Engineer: A loop phenylalanine lies at the heart of the site on our target, a DUF4625 domain-containing protein from a Bacteroidota bacterium. The binder is a helical minibinder of 92 residues.

The target sequence is MKKFIPLISILTIIAFSCAKDQKATIRFCDFISLNEPCIGESTEFPVKSKVWVLLKLNTPSNGETITGNLYALNGNKKVFIGAQDFKLDPGESYAIDYMVFNDRGEFMVEFINEEGNSLVKKRIKIL

The starting design is MSELEKLENALAAAVKIYSKIFKKGDIEKAGLTEKEVKDALKGFQAYYKYLKKNADTSDKKIKLMLKHLKERIETLQELLGGEDDDFDFDAN

Predicted structure:
């Protein structure tokens, strides 16, 4: 009776597919510029600083709204604390805005499309 | 080196100085001289002028950059006692 062995293999493939299915990237920057768009790139920033968030889509936008969800991470718990829309015109591949984190801790920024699909997520530590 | 490359280098240097000040709360605690802070201020001002003259200021990214540069310029001017508060943000 080997009915569960194919399921385990399917789960492994799904896990690899999820890791390879990121549709965008996130960079956290102290500042931005024209030629070097991410100055002071880091995953750690001081509390109350303005942190530039650079979203790069792997496929140019179709004009839909992309929402950046912000979560506080507390051990194994993920607590929603806010959202910020990143607007891209059709054909654009980059969206840039900044976030201000008023509390110290570990956070996660996750971008989702209008269908609710996760495009990318990345942790940030506020010191 | 091109004009923009020089401006980008000065901007990056100014950002590093600003980060030290922000983390420590003042110039002395950051271990910086007044000259280093004035140089950072000049770097932000030069980049601001460049964007105002040469970039599409109707572009959302450019508007956000100008807003953030203005905030950093004003912060450094305040820390320096307001000596450079005659910088014209509206000049072309």
């Amino acid at each position: 009776m080997k009915k569960f062995i194919p399921l385990i293999s399917i789960l492994t493939i799904i896990a690899f597919s999820c890791a390879k299915d990121q549709k965008a990237t996130i960079r956290f920057c102290d500042f931005i510029s024209l030629n070097e768009p991410c100055i002071g790139e880091s995953t750690e920033f001081p509390v109350k600083s303005k942190v530039w968030v650079l979203l790069k889509l792997n496929t140019p936008s179709n004009g839909e709204t992309i929402t950046g969800n912000l979560y506080a991470l507390n051990g194994n718990k993920k607590v929603f604390i806010g959202a910020q829309d990143f607007k891209l015109d059709p054909g654009e591949s980059y969206a840039i805005d900044y976030m201000v984190f008023n509390d110290r801790g570990e956070f996660m920024v996750e971008f989702i499309n209008e269908e609710g699909n996760s495009l990318v997520k990345k942790r940030i530590k506020i010191l | 080196m091109s004009e923009l490359e020089k401006l980008e280098n000065a901007l990056a240097a100014a950002v590093k100085i600003y980060s030290k000040i922000f983390k420590k709360g003042d110039i002395e605690k950051a271990g910086l001289t007044e000259k280093e802070v004035k140089d950072a201020l000049k770097g932000f001002q030069a980049y601001y002028k460049y964007l105002k003259k040469n970039a599409d200021t109707s572009d959302k990214k450019i508007k956000l950059m100008l807003k953030h540069l203005k905030e950093r310029i004003e912060t450094l001017q305040e820390l320096l006692g307001g000596e450079d508060d005659d910088f014209d943000f509206d000049a072309n």

What are the outcomes based on?

Analyst: Every structure is computed, and every effect reflects a model's rating of the interface, not a measurement. Each round starts from the best design so far.

Engineer: The first round is L69F. In binder helix 3, L69 rests against that phenylalanine, the target's F31. What happens?

Analyst: It is predicted to diminish binding sharply, and no reliable pose emerges. The space beside F31 may be too tight for another ring. L69 stays.

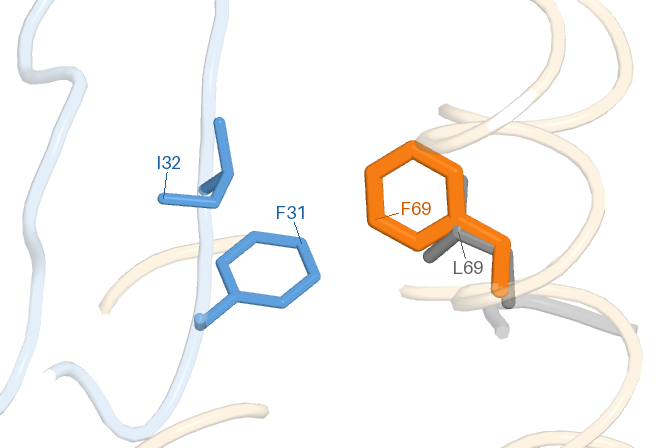
L69F is shown near target F31 and I32, with the old side chain gray, the new one orange and target residues blue. Each close-up shows one of several predicted models, with close polar atoms joined by dashes; the text counts only contacts that most of the models share.

Engineer: What about M65E, at a helix 3 methionine that lies against target I32 and S33?

Analyst: It comes out far behind in the prediction, with no dependable placement on the target. Burying a charge beside I32 is probably costly, so M65 remains.

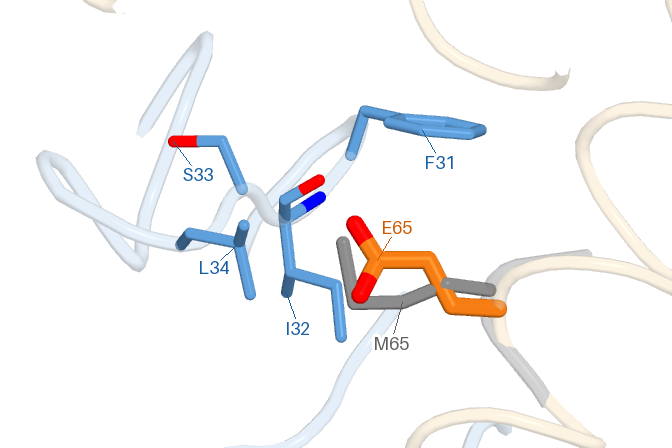
M65E is overlaid on the earlier pose, with target F31, I32, S33 and L34.

Engineer: In helix 1, A12 only grazes target I39. How does A12L fare?

Analyst: It is predicted to destabilize the complex severely, leaving the pose uncertain. Alanine stays, and may already fill what little room there is.

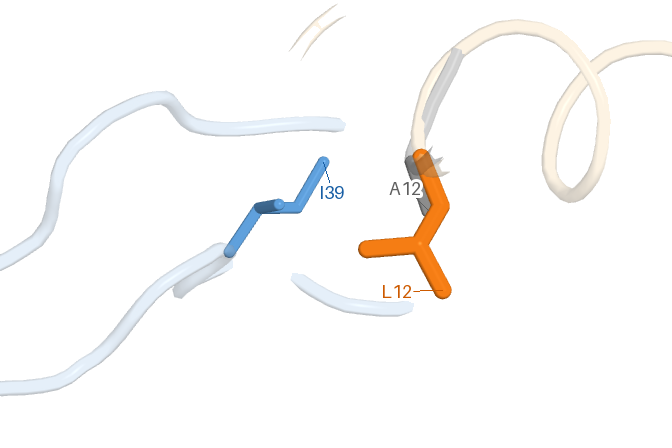
A12L is overlaid on the earlier pose beside target I39.

Engineer: And L4I/L69F? L4 in helix 1 touches target N35, while L69 meets target F31.

Analyst: The pair comes out far behind in the prediction, has no trustworthy pose and is dropped. L69F did that alone, so the effect of L4I is unknown.

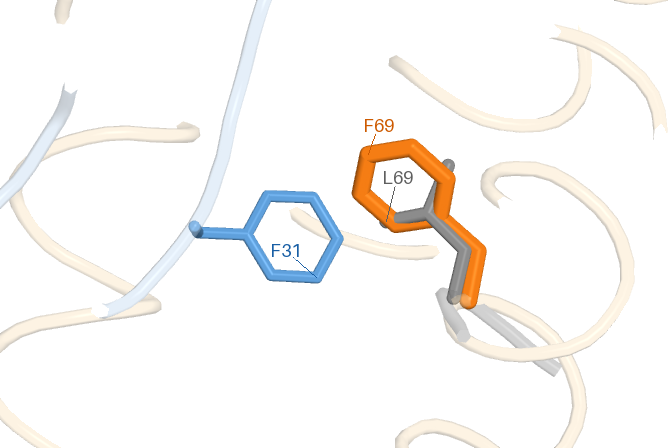
The L69F part of the pair is overlaid on the earlier pose beside target F31.

Engineer: L51 in helix 2 leans on target L34. What does L51M do?

Analyst: Predicted binding is about the same, so L51 stays. Methionine still meets L34, and binder Y47 gains packing there too. One flexible, nonpolar side chain seems able to stand in for the other.

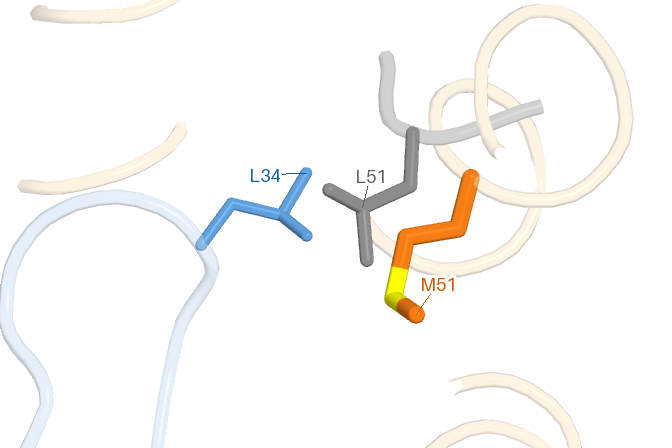
L51M is shown with target L34.

Engineer: E8 in helix 1 hydrogen-bonds to target S33 and the backbone of L34 and N35, and lies against N35. What about E8R?

Analyst: This change is predicted to diminish binding greatly and is discarded. No reliable pose remains, perhaps because the long, positive arginine cannot fit against that loop.

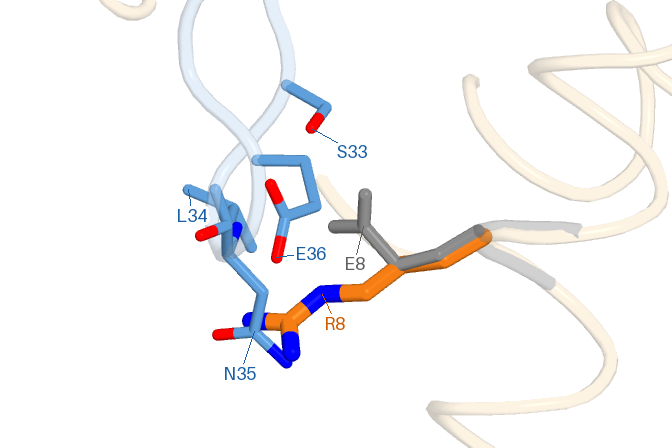
E8R is overlaid on the earlier pose, with target S33, L34, N35 and E36.

Engineer: And E8D, replacing that same hydrogen-bonding glutamate?

Analyst: It is predicted to boost binding and becomes the best design so far. D8 only brushes target S33 and N35, and binder L4 loses its contact with N35, but binder L64 gains target Y98 and binder M65 gains target W52. A shorter side chain here may let helix 3 settle more closely onto the target.

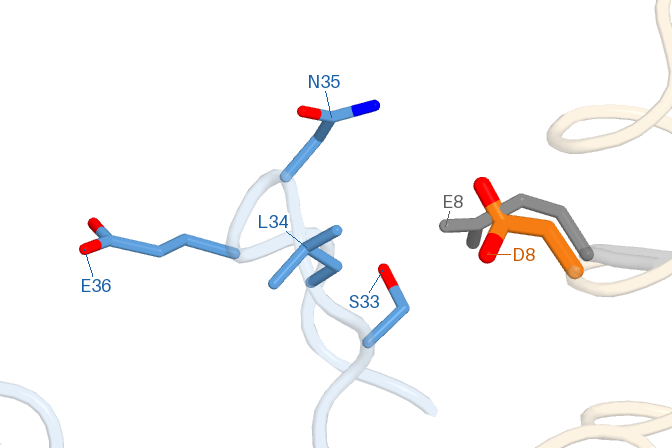
E8D is shown with target S33, L34, N35 and E36.

Engineer: Next is Y47L/H68V. Y47 in helix 2 touches target S33 and hydrogen-bonds to the L34 backbone. H68 in helix 3 sits among target F31, K50 and W52, with a hydrogen bond to W52.

Analyst: Together they are predicted to destabilize the complex badly, and neither is kept. The pose is unresolved. Both changes remove a ring and a hydrogen-bonding group, which probably matters, but their shares cannot be separated.

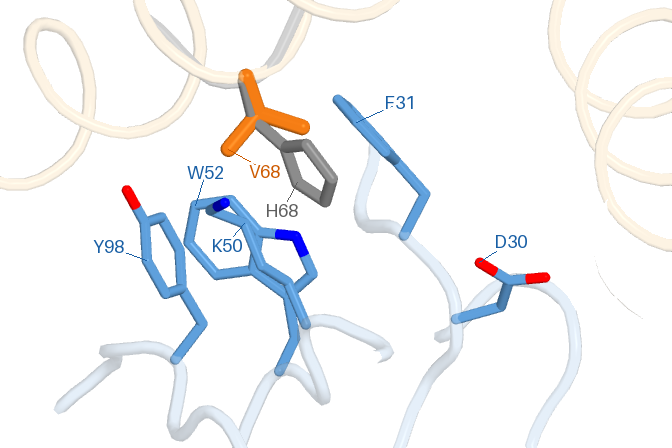
H68V is overlaid on the earlier pose, with target D30, F31, K50, W52 and Y98.

Engineer: How about L51W/A55V? L51 meets target L34, while A55, in a binder loop, has no steady target contact.

Analyst: In the prediction this pair comes out far behind, without a credible pose, and is dropped. Tryptophan may crowd L34, though the valine could also be responsible.

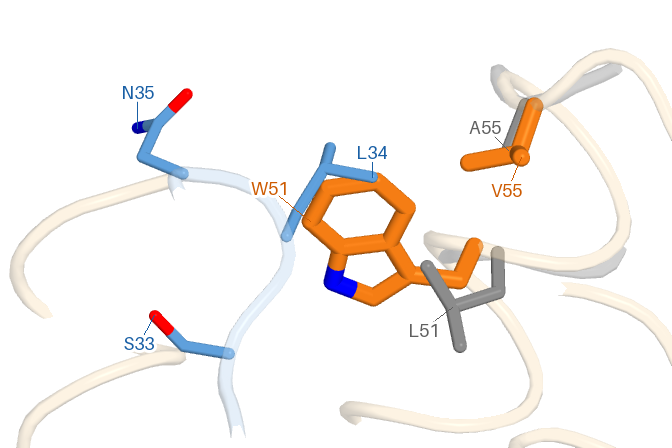
L51W/A55V is overlaid on the earlier pose, with target S33, L34 and N35.

Engineer: D59 is another binder loop residue with no lasting hold on the target. What comes of D59P?

Analyst: It comes out about level in the prediction and is not carried forward. P59 also stays clear of the target, although binder L4 regains target N35. The loop appears to tolerate proline.

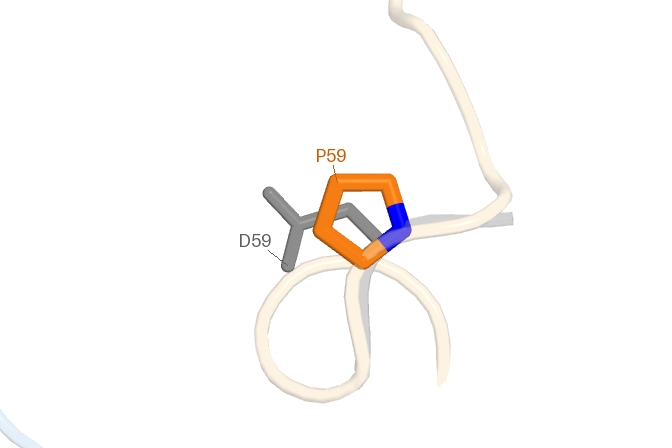
D59P is shown with no target residue near enough to draw.

Engineer: Then K52M/R72M. Binder K52 in helix 2 has no steady target contact. R72 in helix 3 forms a salt bridge with target D30, hydrogen-bonds to its backbone and touches F31.

Analyst: The pair is predicted to stabilize the complex, and both changes join E8D. M72 gives up D30 but keeps F31, binder M65 gains F31, and M52 remains off the interface. A more nonpolar surround for F31 is a plausible reason, but neither change is tested alone.

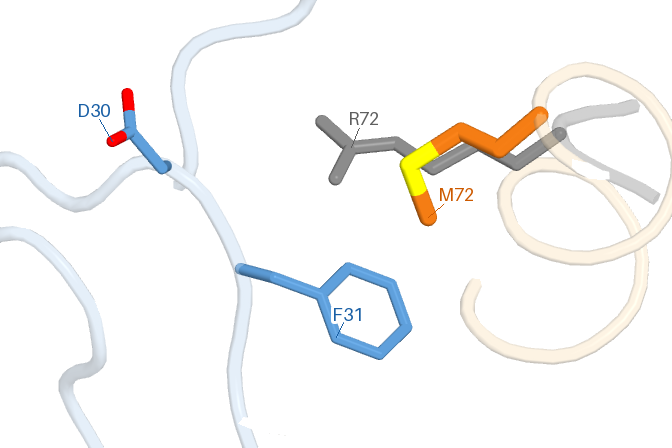
R72M is shown with target D30 and F31.

Engineer: F44 in helix 2 makes no consistent contact with the target. What about F44L?

Analyst: It is predicted to diminish binding drastically, with no reliable pose, so F44 stays. Target contacts do not explain this. The ring may brace the binder's own helices.

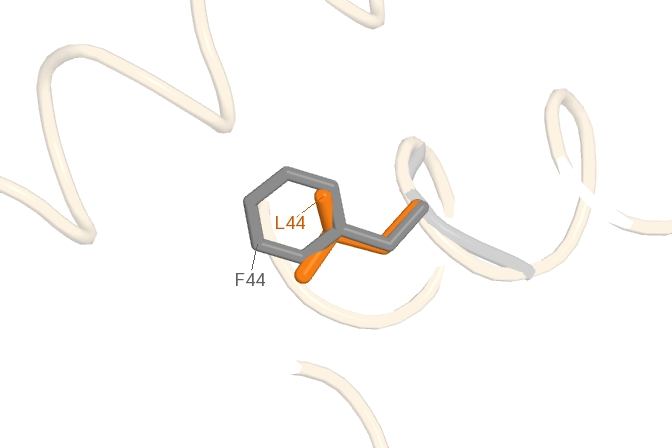
F44L is overlaid on the earlier pose, with no target residue near enough to draw.

Engineer: In the best design so far, K61 in helix 3 rests on target I32. How does K61L do?

Analyst: It comes out ahead in the prediction and is kept. L61 lies against target W52 and I96, while binder L4 loses a contact with target L34. Leucine likely suits those nonpolar strand residues better than a charged lysine does.

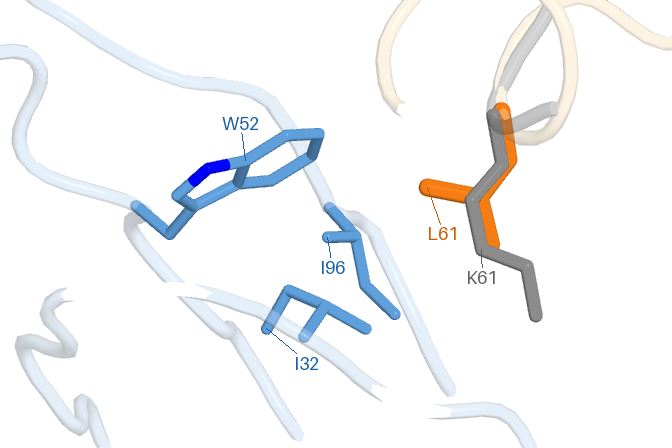
K61L is shown with target I32, W52 and I96.

Engineer: And V15A/S19A in helix 1? V15 contacts target D30, F31 and I39, and S19 just brushes D30.

Analyst: The pair is predicted to diminish binding and is set aside. A15 keeps only a faint touch on I39, while A19 still brushes D30. Lost valine packing is the likelier cause, though this round does not isolate it.

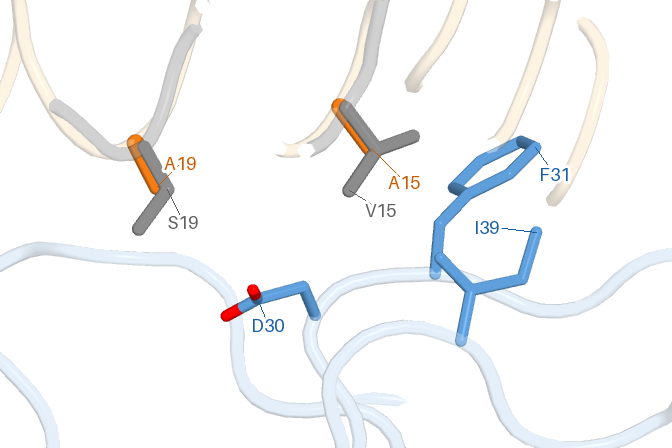
V15A/S19A is shown with target D30, F31 and I39.

Engineer: I62 in helix 3 scarcely reaches target L34. What does I62F do?

Analyst: The predicted stability of the complex hardly moves, and I62 stays. Both F62 and binder L4 now press against L34, so added contact does not necessarily bring a gain.

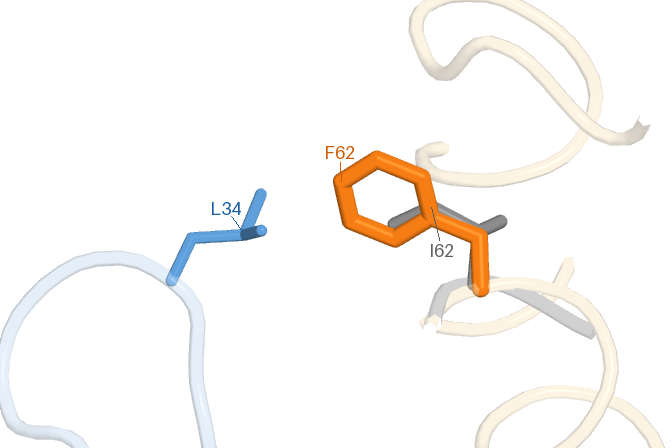
I62F is shown with target L34.

Engineer: What about K23M, where the helix 1 lysine lies against target P46?

Analyst: Predicted binding is essentially unchanged, so K23 remains. Methionine meets P46 too, suggesting that the contact uses the chain's nonpolar length more than its charge.

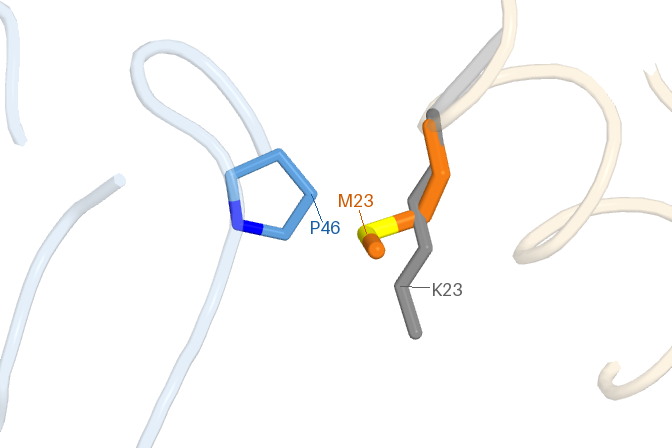
K23M is shown with target P46.

Engineer: How does L51Y fare, at the leucine beside target L34?

Analyst: It is predicted to destabilize the complex and is not kept. Tyrosine still touches L34, and binder D8 gains packing on target N35, so the contacts give no clear reason. Since methionine is tolerated and the tryptophan pair falls far behind, bulky rings may fit poorly here.

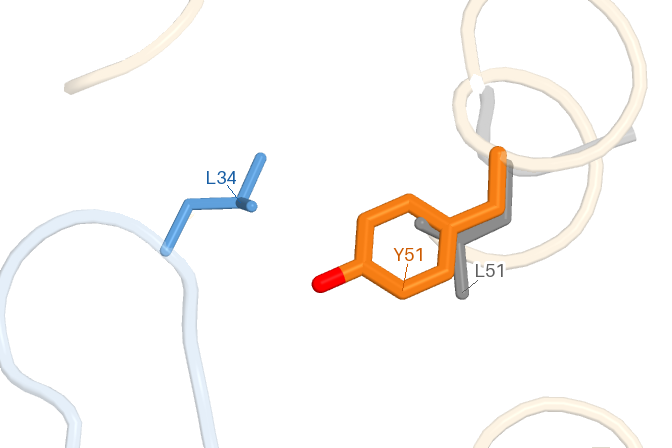
L51Y is shown with target L34.

Engineer: F22 in helix 1 covers target P46, K48 and S49. What happens with F22L?

Analyst: The two come out about even in the prediction, and F22 stays. Leucine only skims P46 and S49, which suggests that this patch contributes little.

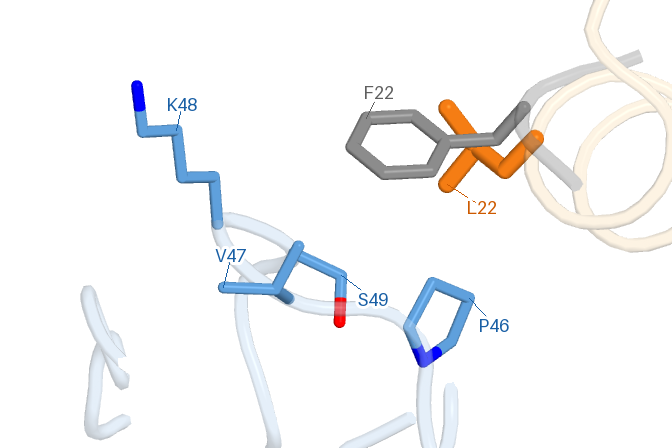
F22L is shown with target P46, V47, K48 and S49.

Engineer: Which design is best overall?

Analyst: The one carrying E8D/K52M/K61L/R72M comes out far ahead of the start in the prediction, with a confidently modelled interface.

Its sequence is MSELEKLDNALAAAVKIYSKIFKKGDIEKAGLTEKEVKDALKGFQAYYKYLMKNADTSDKLIKLMLKHLKEMIETLQELLGGEDDDFDFDAN

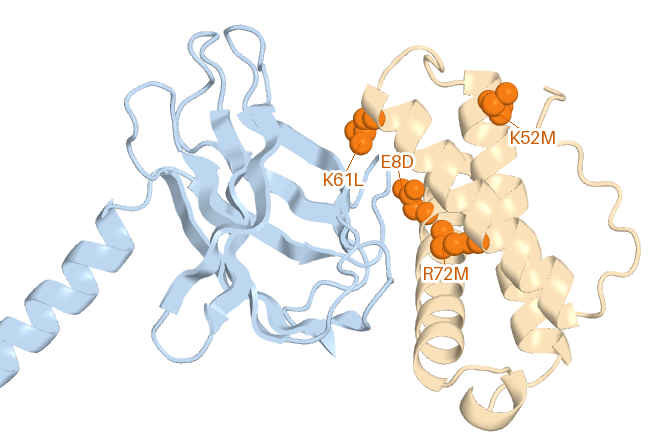
The final complex is shown with the target pale blue, the binder pale orange and the side chains changed by E8D/K52M/K61L/R72M as orange spheres.

Engineer: So what does this target want from a binder?

Analyst: The predictions favor moderately sized nonpolar side chains around target F31, supplied by binder L11, V15, L69 and M72. They also favor leucine at binder position 61 against target W52 and I96, with binder L64 alongside, methionine at 65 against target I32 and S33, and leucine or methionine at 51 against target L34.

Among polar contacts, they favor a short aspartate at binder position 8, which hydrogen-bonds to target N35 in the final model. Binder Y47 and H68, tested only together, keep their hydrogen bonds to target L34 and W52. The salt bridge from binder E71 to target K50 persists but is untested.

They disfavor arginine at binder position 8, glutamate at 65, leucine at 12, bulky rings at 51 or 69, trimming 15 and 19 together, and leucine in place of F44, even though F44 lies off the interface. Positions 22, 23, 59 and 62 tolerate the changes tried, with no predicted gain.